Sequence changes in a minibinder against a helix-turn-helix transcriptional regulator

The surface that the binder covered on this helix-turn-helix transcriptional regulator consisted mainly of a helix near the C-terminus and the loop leading into it. Hydrophobic side chains lay there among lysines and arginine, whose charged tips can pair with acids and whose long stems can rest against nonpolar groups.

Target sequence: MKIYVTFNLDITCNAILKEQLNKLDVQYTINGAREIVFTKELTEQQQLGLTTSLKKYGVEVIDNQKTELIQRIKDTINEMLKDDEANLYKVSSYLSDKLDYSYTYLSNLFSEGTYTSIENFVILKKVDYVKELIATTDLSLTEIAFRLNYSSVAHLSGQFKKITGLTPTVFQKIIEKRKVFKSNKA

Starting binder, 65 residues with three helices: MLKIFMNEMAPLYGQMSPRHRRAYRHMKRLLFTDDPMTDEDDEYEGIFIDYFMPEIDDFFDRYGF

Computed backbone of the complex, before any changes:
């Protein structure tokens, strides 16, 4: 007999946090998805114990200001790519103008906090948006490449294949055939 | 990502017809190498997608496509 499960991530993450926090015999509040507020300062030993135990579940304790800035970098990149004039932007200038930090600082912070580069993150997000545009619009690959500032359809196709394992054309075929399949499945 | 899908389908290889096994091998080559696509590969893509569409649909649902 096999059993398959799914997760409600908010409930699951909250349960893990509560279990580990309750071991410390401290008063705390969990705000939203990811903020923990303590009524009193933790001792250095309590902080180390908490950080170590949370890390076993893949939970890292990180600086709030740096975390917020990293999230702003991600959100700003997504905003830039979905802008109708996305092809006019240079990532470095756009980020430094929007966030009021030097690109060098943002790049270093992002790398330290995410273990990947801003440049690689942008590549992954472009590919995600290409998938979305293929699935939801009539845009040609030439139009998509222009919109997302690829140098050519060949450049888009090579990058898309490197990330997904498929050419955009094969992906488009799958999406089209899947629509017919789902309509017959009802 | 589709490398994971191909690995999930690998146990079914022996149950495939000769035509579908050729399509599976062609898709595996295209996913795991940088070999250029041929006209024959385009035909096998269609055969692969049609044969595995139920499994592809389930896979896409699981991974949020």
């Amino acid at each position: 007999m096999k059993i398959y499960v799914t997760f409600n991530l908010d409930i699951t993450c909250n349960a893990i946090l509560k279990e580990q926090l309750n071991k410390l015999d401290v008063q705390y509040t969990i705000n939203g998805a990811r903020e923990i507020v303590f009524t009193k300062e933790l001792t250095e030993q309590q902080q180390l114990g908490l950080t170590t135990s949370l890390k076993k579940y893949g939970v890292e304790v990180i600086d709030n200001q740096k975390t917020e800035l990293i999230q702003r970098i991600k959100d700003t990149i997504n905003e830039m790519l979905k802008d109708d004039e996305a092809n006019l932007y240079k990532v470095s200038s756009y980020l430094s103008d929007k966030l009021d930090y030097s690109y060098t600082y943002l790049s270093n912070l992002f790398s330290e906090g995410t273990y990947t580069s801003i440049e690689n993150f942008v590549i992954l997000k472009k590919v995600d948006y290409v998938k979305e545009l293929i699935a939801t619009t009539d845009l040609s690959l030439t139009e998509i490449a222009f919109r997302l500032n690829y140098s050519s359809v060949a450049h888009l196709s090579g990058q898309f294949k490197k990330i997904t394992g498929l050419t955009p054309t094969v992906f488009q075929k799958i999406i089209e055939k899947r629509k017919v399949f789902k309509s017959n499945k009802a | 990502m589709l490398k994971i899908f191909m690995n999930e389908m690998a146990p079914l290889y022996g149950q495939m017809s000769p035509r579908h096994r050729r399509a599976y091998r062609h898709m595996k080559r295209l996913l795991f190498t940088d070999d250029p696509m041929t006209d024959e590969d385009d035909e096998y893509e269609g055969i692969f997608i049609d044969y595995f569409m139920p499994e592809i649909d389930d896979f896409f649902d699981r991974y949020g496509f």

All structures and binding effects described here were computed predictions, so experiments might tell a different story. Each mutant was compared with the parent sequence, meaning the best design up to that point.

1. When p.Arg19Lys was put into the binder, predicted affinity for the target held. Position 19, in the binder's second helix, made no lasting contact with the target as either arginine or lysine. The change also preserved the positive charge, so there was probably little for the interface to respond to. The parent sequence was kept.

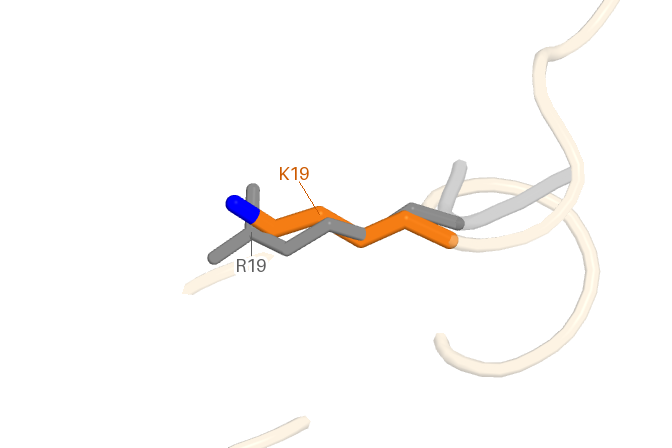
Close-up of p.Arg19Lys, with the old side chain in gray and the new one in orange; target residues, blue in the close-ups, were too distant to be drawn here. The close-ups each come from a single predicted structure, whose polar contacts are dashed; the discussion ignores those that don't recur across predictions.

2. With p.Phe65Tyr made in this binder, modelled binding stayed about where it was. The binder's C-terminal phenylalanine lay against target Lys131 and hydrogen-bonded through its backbone to target Arg178. Tyrosine kept both interactions and added a hydrogen bond to Lys131. That bond may have done little more than replace bonds to water, and the change was not carried forward.

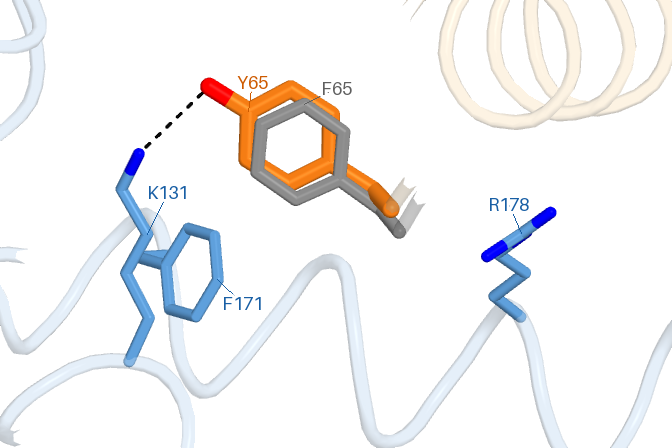
The p.Phe65Tyr change beside target Lys131, Phe171 and Arg178.

3. For this binder, p.Leu2Arg/p.Ile49Leu/p.Ile56Lys was predicted to hinder binding. In the parent sequence, Leu2 of the first helix rested on target Leu166. In the third helix, Ile49 met target Ile174 and Lys177, while Ile56 only grazed Ile174. The mutant could not be placed reliably on the target, so its contacts were unknown. Replacing hydrophobic residues with positive charges near an already basic surface was a plausible cause, but no single change was isolated, and all were discarded.

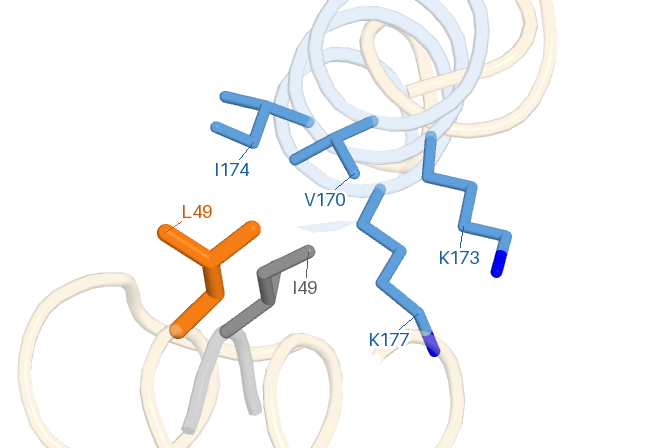
The p.Ile49Leu change, overlaid on the parent's pose, with target Val170, Lys173, Ile174 and Lys177.

4. Note on p.Asp57Ala: predicted binding went down. Asp57, in the binder's third helix, had formed salt bridges with target Arg178, Lys182 and Lys185 and had also leaned against target Phe181 and Lys182. The alanine mutant gave no dependable binding geometry. This lone change showed that the aspartate mattered in the model, most likely because its carboxylate complemented a cluster of positive charges as a methyl group could not. Asp57 stayed.

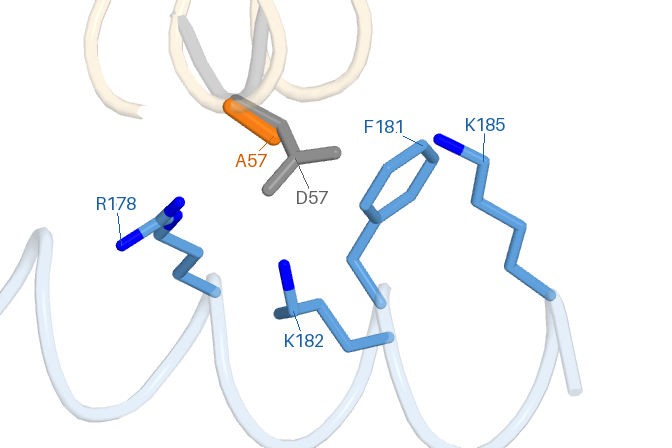
The p.Asp57Ala change, overlaid on the parent's pose, with target Arg178, Phe181, Lys182 and Lys185.

5. When p.Asp50Trp was put into the binder, computed affinity fell. Asp50, also in the third helix, had been salt-bridged to target Lys177, and with tryptophan there the arrangement of the complex became uncertain. Losing the charge pair was the simplest explanation, although the bulk of the indole ring could also have interfered. The change was dropped.

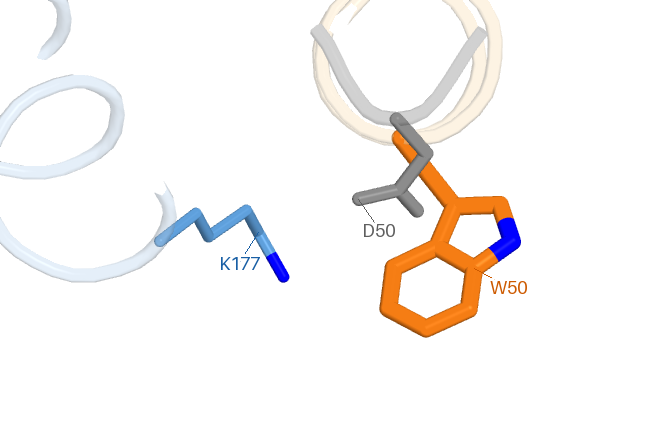
The p.Asp50Trp change beside target Lys177.

6. With p.Leu31His/p.Ile49Asn/p.Phe65Trp made in this binder, predicted binding went down. Leu31 in the binder's second helix had sat against target Gly165, Ile49 against target Ile174 and Lys177, and Phe65 against target Lys131. No trustworthy complex emerged for comparison. More polar side chains at 31 and 49 may have weakened the nonpolar contact, or the larger ring at 65 may have fitted poorly. These possibilities could not be separated, and the parent sequence stood.

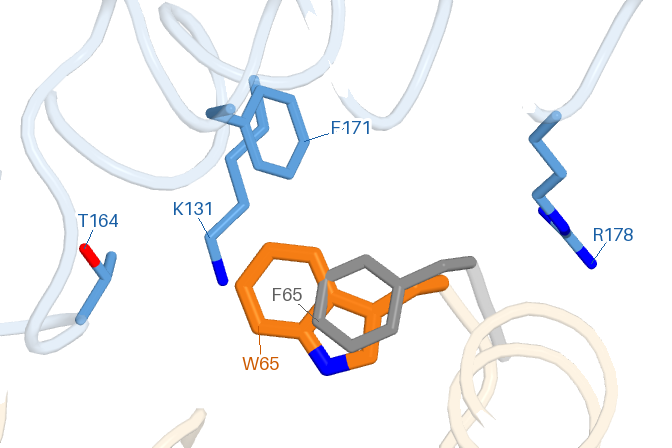
The p.Phe65Trp change, overlaid on the parent's pose, with target Lys131, Thr164, Phe171 and Arg178.

7. For this binder, p.Asp50Tyr/p.Pro54Phe/p.Asp57Trp hindered modelled binding. All of these positions lay along the third helix, where Pro54 had touched target Phe181 and the aspartates had paired with the basic stretch from target Lys177 to Lys185. The mutant had no well-defined position on the target and was set aside. The result agreed with mutants 4 and 5 and suggested that aromatic surface was a poor substitute for those acids, though it said nothing separate about Phe54.

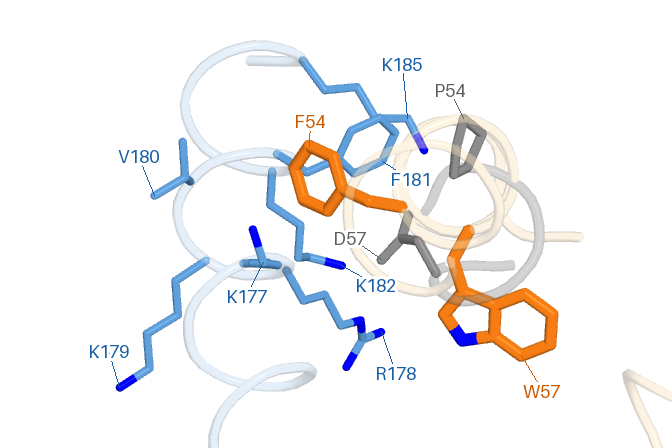
The p.Pro54Phe/p.Asp57Trp changes, overlaid on the parent's pose, with target residues including Lys177, Arg178, Phe181, Lys182 and Lys185.

8. Note on p.Leu2Ile/p.Leu31Phe/p.Ile49Glu: computed binding went down. The changes at 2 and 31 reshaped side chains that had met the target loop at Leu166 and Gly165, while the change at 49 put a charge where isoleucine had covered target Ile174. The new complex was too uncertain to interpret. An acid may have been unwelcome over that hydrophobic spot despite the nearby lysines, but position 49 had again changed alongside others and could not take the blame alone. None of the changes was kept.

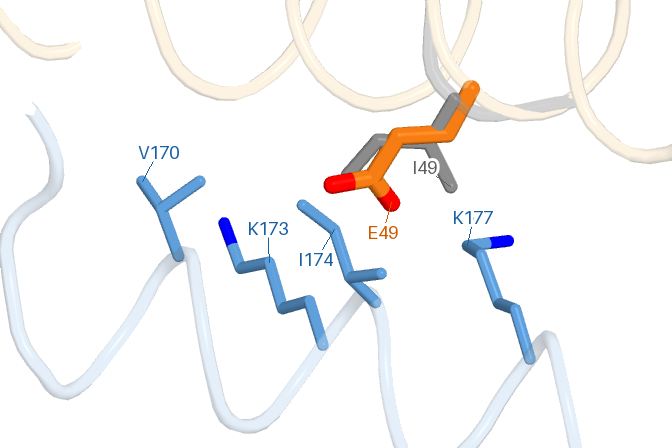
The p.Ile49Glu change, overlaid on the parent's pose, with target Val170, Lys173, Ile174 and Lys177.

9. When p.Glu45Val was put into the binder, predicted affinity rose. Glu45, in the third helix, had contacted target Val170 and formed a salt bridge with target Lys173. Valine gave up the bridge and nestled against both residues, which suggested that a compact nonpolar group suited Val170 and the lysine's stem better than a carboxylate did. Elsewhere, binder Met27 reached target Val170, binder Ile49 reached target Lys173, and the backbone of binder Thr33 hydrogen-bonded to target Lys161. Binder Leu31 and Phe60 lost touch with target Gly165 and Phe171, respectively. This mutant became the parent sequence.

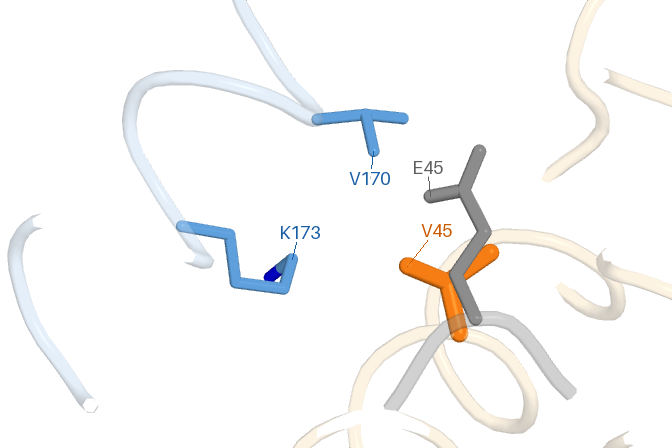
The p.Glu45Val change beside target Val170 and Lys173.

10. With p.Leu2Phe made in this binder, modelled binding went up by a large margin. Leucine had rested only on target Leu166. Phenylalanine covered both Gly165 and Leu166, and its backbone hydrogen-bonded to the backbone of target Thr164. Binder Phe60 also regained its contact with target Phe171. Glycine leaves the main chain exposed, so a flat ring probably lay well on this loop and helped seat the start of the first helix. The change was carried forward with Val45.

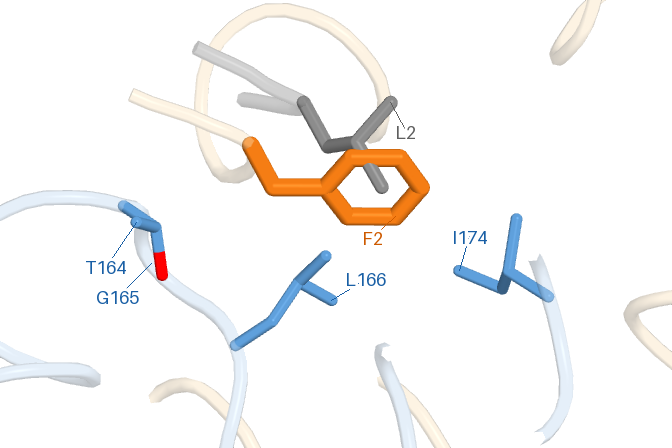
The p.Leu2Phe change beside target Thr164, Gly165, Leu166 and Ile174.

11. For this binder, p.Asp34Glu was predicted to be roughly binding-neutral. Asp34, in the loop after the second helix, formed a salt bridge with target Lys161, whereas the longer glutamate only brushed that lysine. Binder Met37 also lost its contact with target Val170. Neither interaction seemed to contribute much, perhaps because of exposure to solvent, and the parent sequence kept Asp34.

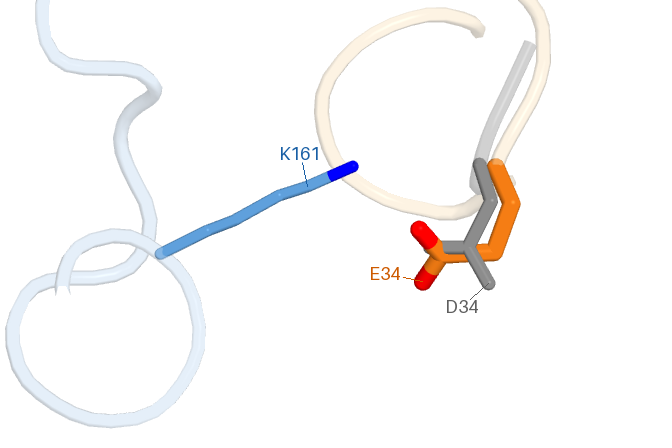
The p.Asp34Glu change beside target Lys161.

12. Note on p.Ala10Gly/p.Met53Ala/p.Asp57Ala: predicted binding went down. Met53 in the binder's third helix had spread across target Lys177, Arg178 and Phe181, and alanine held none of those contacts. Ala57 lost the aspartate's salt bridges and scarcely reached target Arg178. Binder Pro54 and Met37 came away from target Phe181 and Val170, respectively, and new contacts from binder Phe60 and Phe65 to target Leu166 did not compensate. Position 10 stayed off the interface, although glycine could have loosened the first helix. Mutant 4 made the loss of Asp57 a likely contributor, while the share due to Met53 remained unknown. The mutant was discarded.

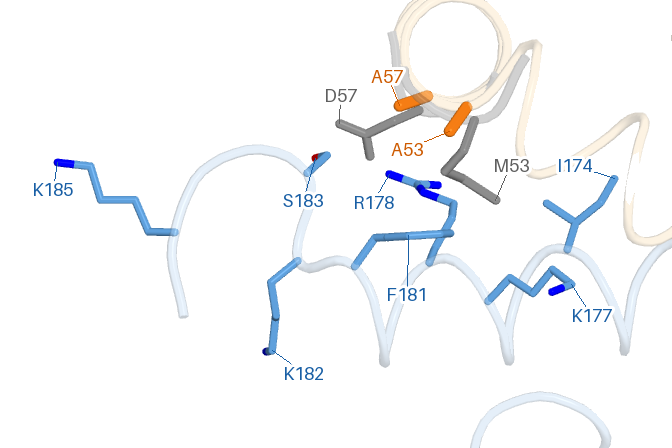
The p.Met53Ala/p.Asp57Ala changes with target residues including Lys177, Arg178, Phe181, Lys182 and Lys185.

13. When p.Met1Ser/p.Leu30Ile/p.Pro54Arg was put into the binder, computed affinity rose. At the binder's N-terminus, Ser1 lost the backbone hydrogen bond that methionine had made with target Thr164 and only skimmed target Ile163, Thr164 and Gly165. Position 30, in the second helix, kept its backbone hydrogen bond to target Lys161, and position 54 still lay against target Phe181. These local contacts did not explain the gain. Farther off, binder Phe2 reached target Ile174, the backbone of binder Leu31 bonded to target Lys161, and binder Phe65 traded target Phe171 for Thr164, while binder Met37 left target Val170. A small resettling of the binder was one possible reason, but no individual change could be credited. All three entered the parent sequence.

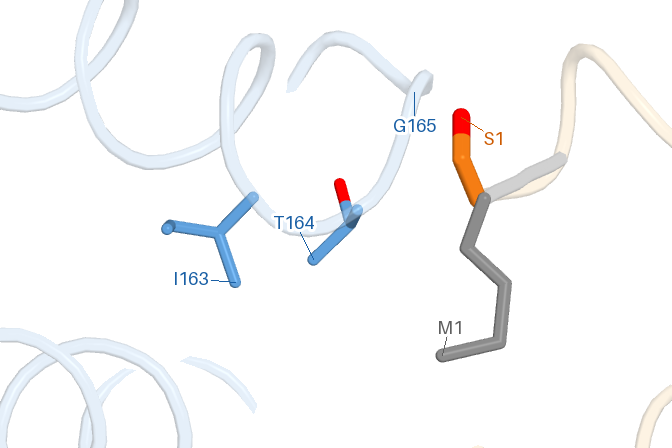
The p.Met1Ser change beside target Ile163, Thr164 and Gly165.

14. With p.Pro11Gly/p.Thr33Ser/p.Arg54Pro made in this binder, predicted binding essentially stayed put. Position 11, in the first helix, had no stable contact before or after. Loop residue 33 bonded to target Lys161 through its backbone, which serine could do as well as threonine. Restoring Pro54 preserved the contact with target Phe181 and hinted that the arginine had not driven the previous gain, although the accompanying changes could have masked an effect. The parent sequence was retained.

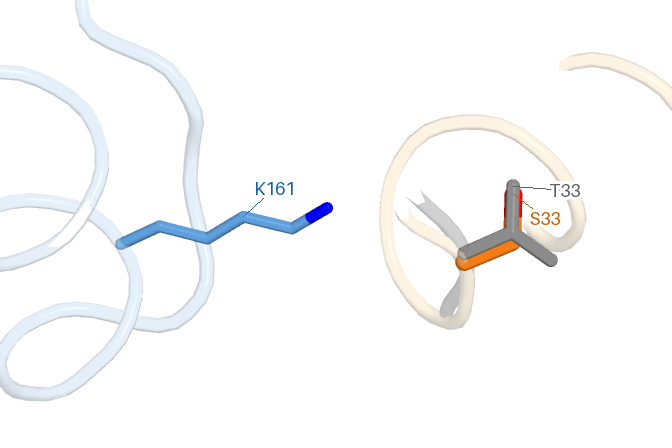
The p.Thr33Ser change beside target Lys161.

15. For this binder, p.Ile30Val was about binding-neutral in the model. Both residues hydrogen-bonded to target Lys161 through the main chain, so shortening the side chain by one carbon presumably removed nothing that the target relied on. Ile30 stayed.

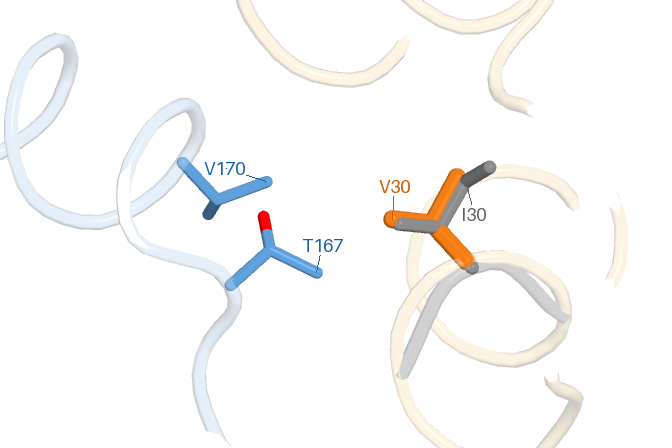
The p.Ile30Val change beside target Thr167 and Val170.

The best design overall was mutant 13, which differed from the start by p.Met1Ser/p.Leu2Phe/p.Leu30Ile/p.Glu45Val/p.Pro54Arg. Its predicted binding was far better than that of the starting binder, and its interface was modelled with confidence.

Final sequence: SFKIFMNEMAPLYGQMSPRHRRAYRHMKRILFTDDPMTDEDDEYVGIFIDYFMREIDDFFDRYGF

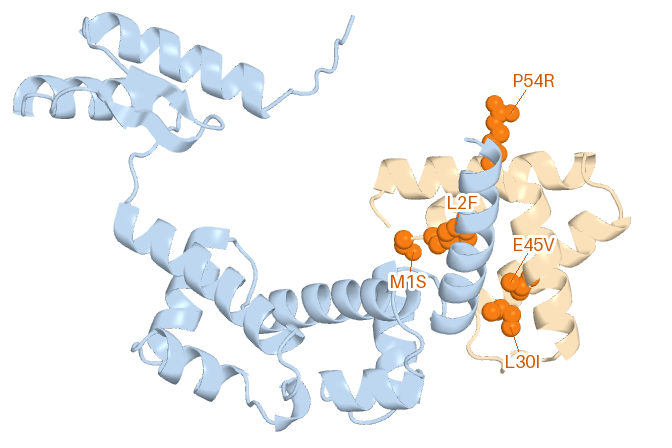
The whole final complex, with the target in pale blue, the binder in pale orange and the side chains that differ from the start as orange spheres.

Taken together, the predictions favored nonpolar side chains over the target's loop and the adjoining part of its helix, with acids facing the basic stretch farther along. The clearest preferences were an aromatic ring at binder position 2, over target Gly165 and Leu166, and a compact hydrophobic residue at 45, against target Val170. Aspartate was favored at binder position 50 for target Lys177, and at 57 for target Arg178, Lys182 and Lys185. Binder Ile49, Met53 and Phe60 supplied further nonpolar contact around target Ile174 and Phe181, and binder Asp42 and Asp61 added salt bridges, although none of these was tested alone. Binder positions 30 and 33 engaged target Lys161 through their backbones and tolerated conservative changes.

The predictions argued against trading Asp57 for alanine or Asp50 for a bulky aromatic. Less certainly, since the evidence came from combined changes, they also disfavored trimming Met53 or putting polar and charged residues on the binder's hydrophobic face. Polar bonds were best judged by location: an added hydrogen bond at 65 brought no clear benefit, and at 45 the model preferred nonpolar contact to a salt bridge.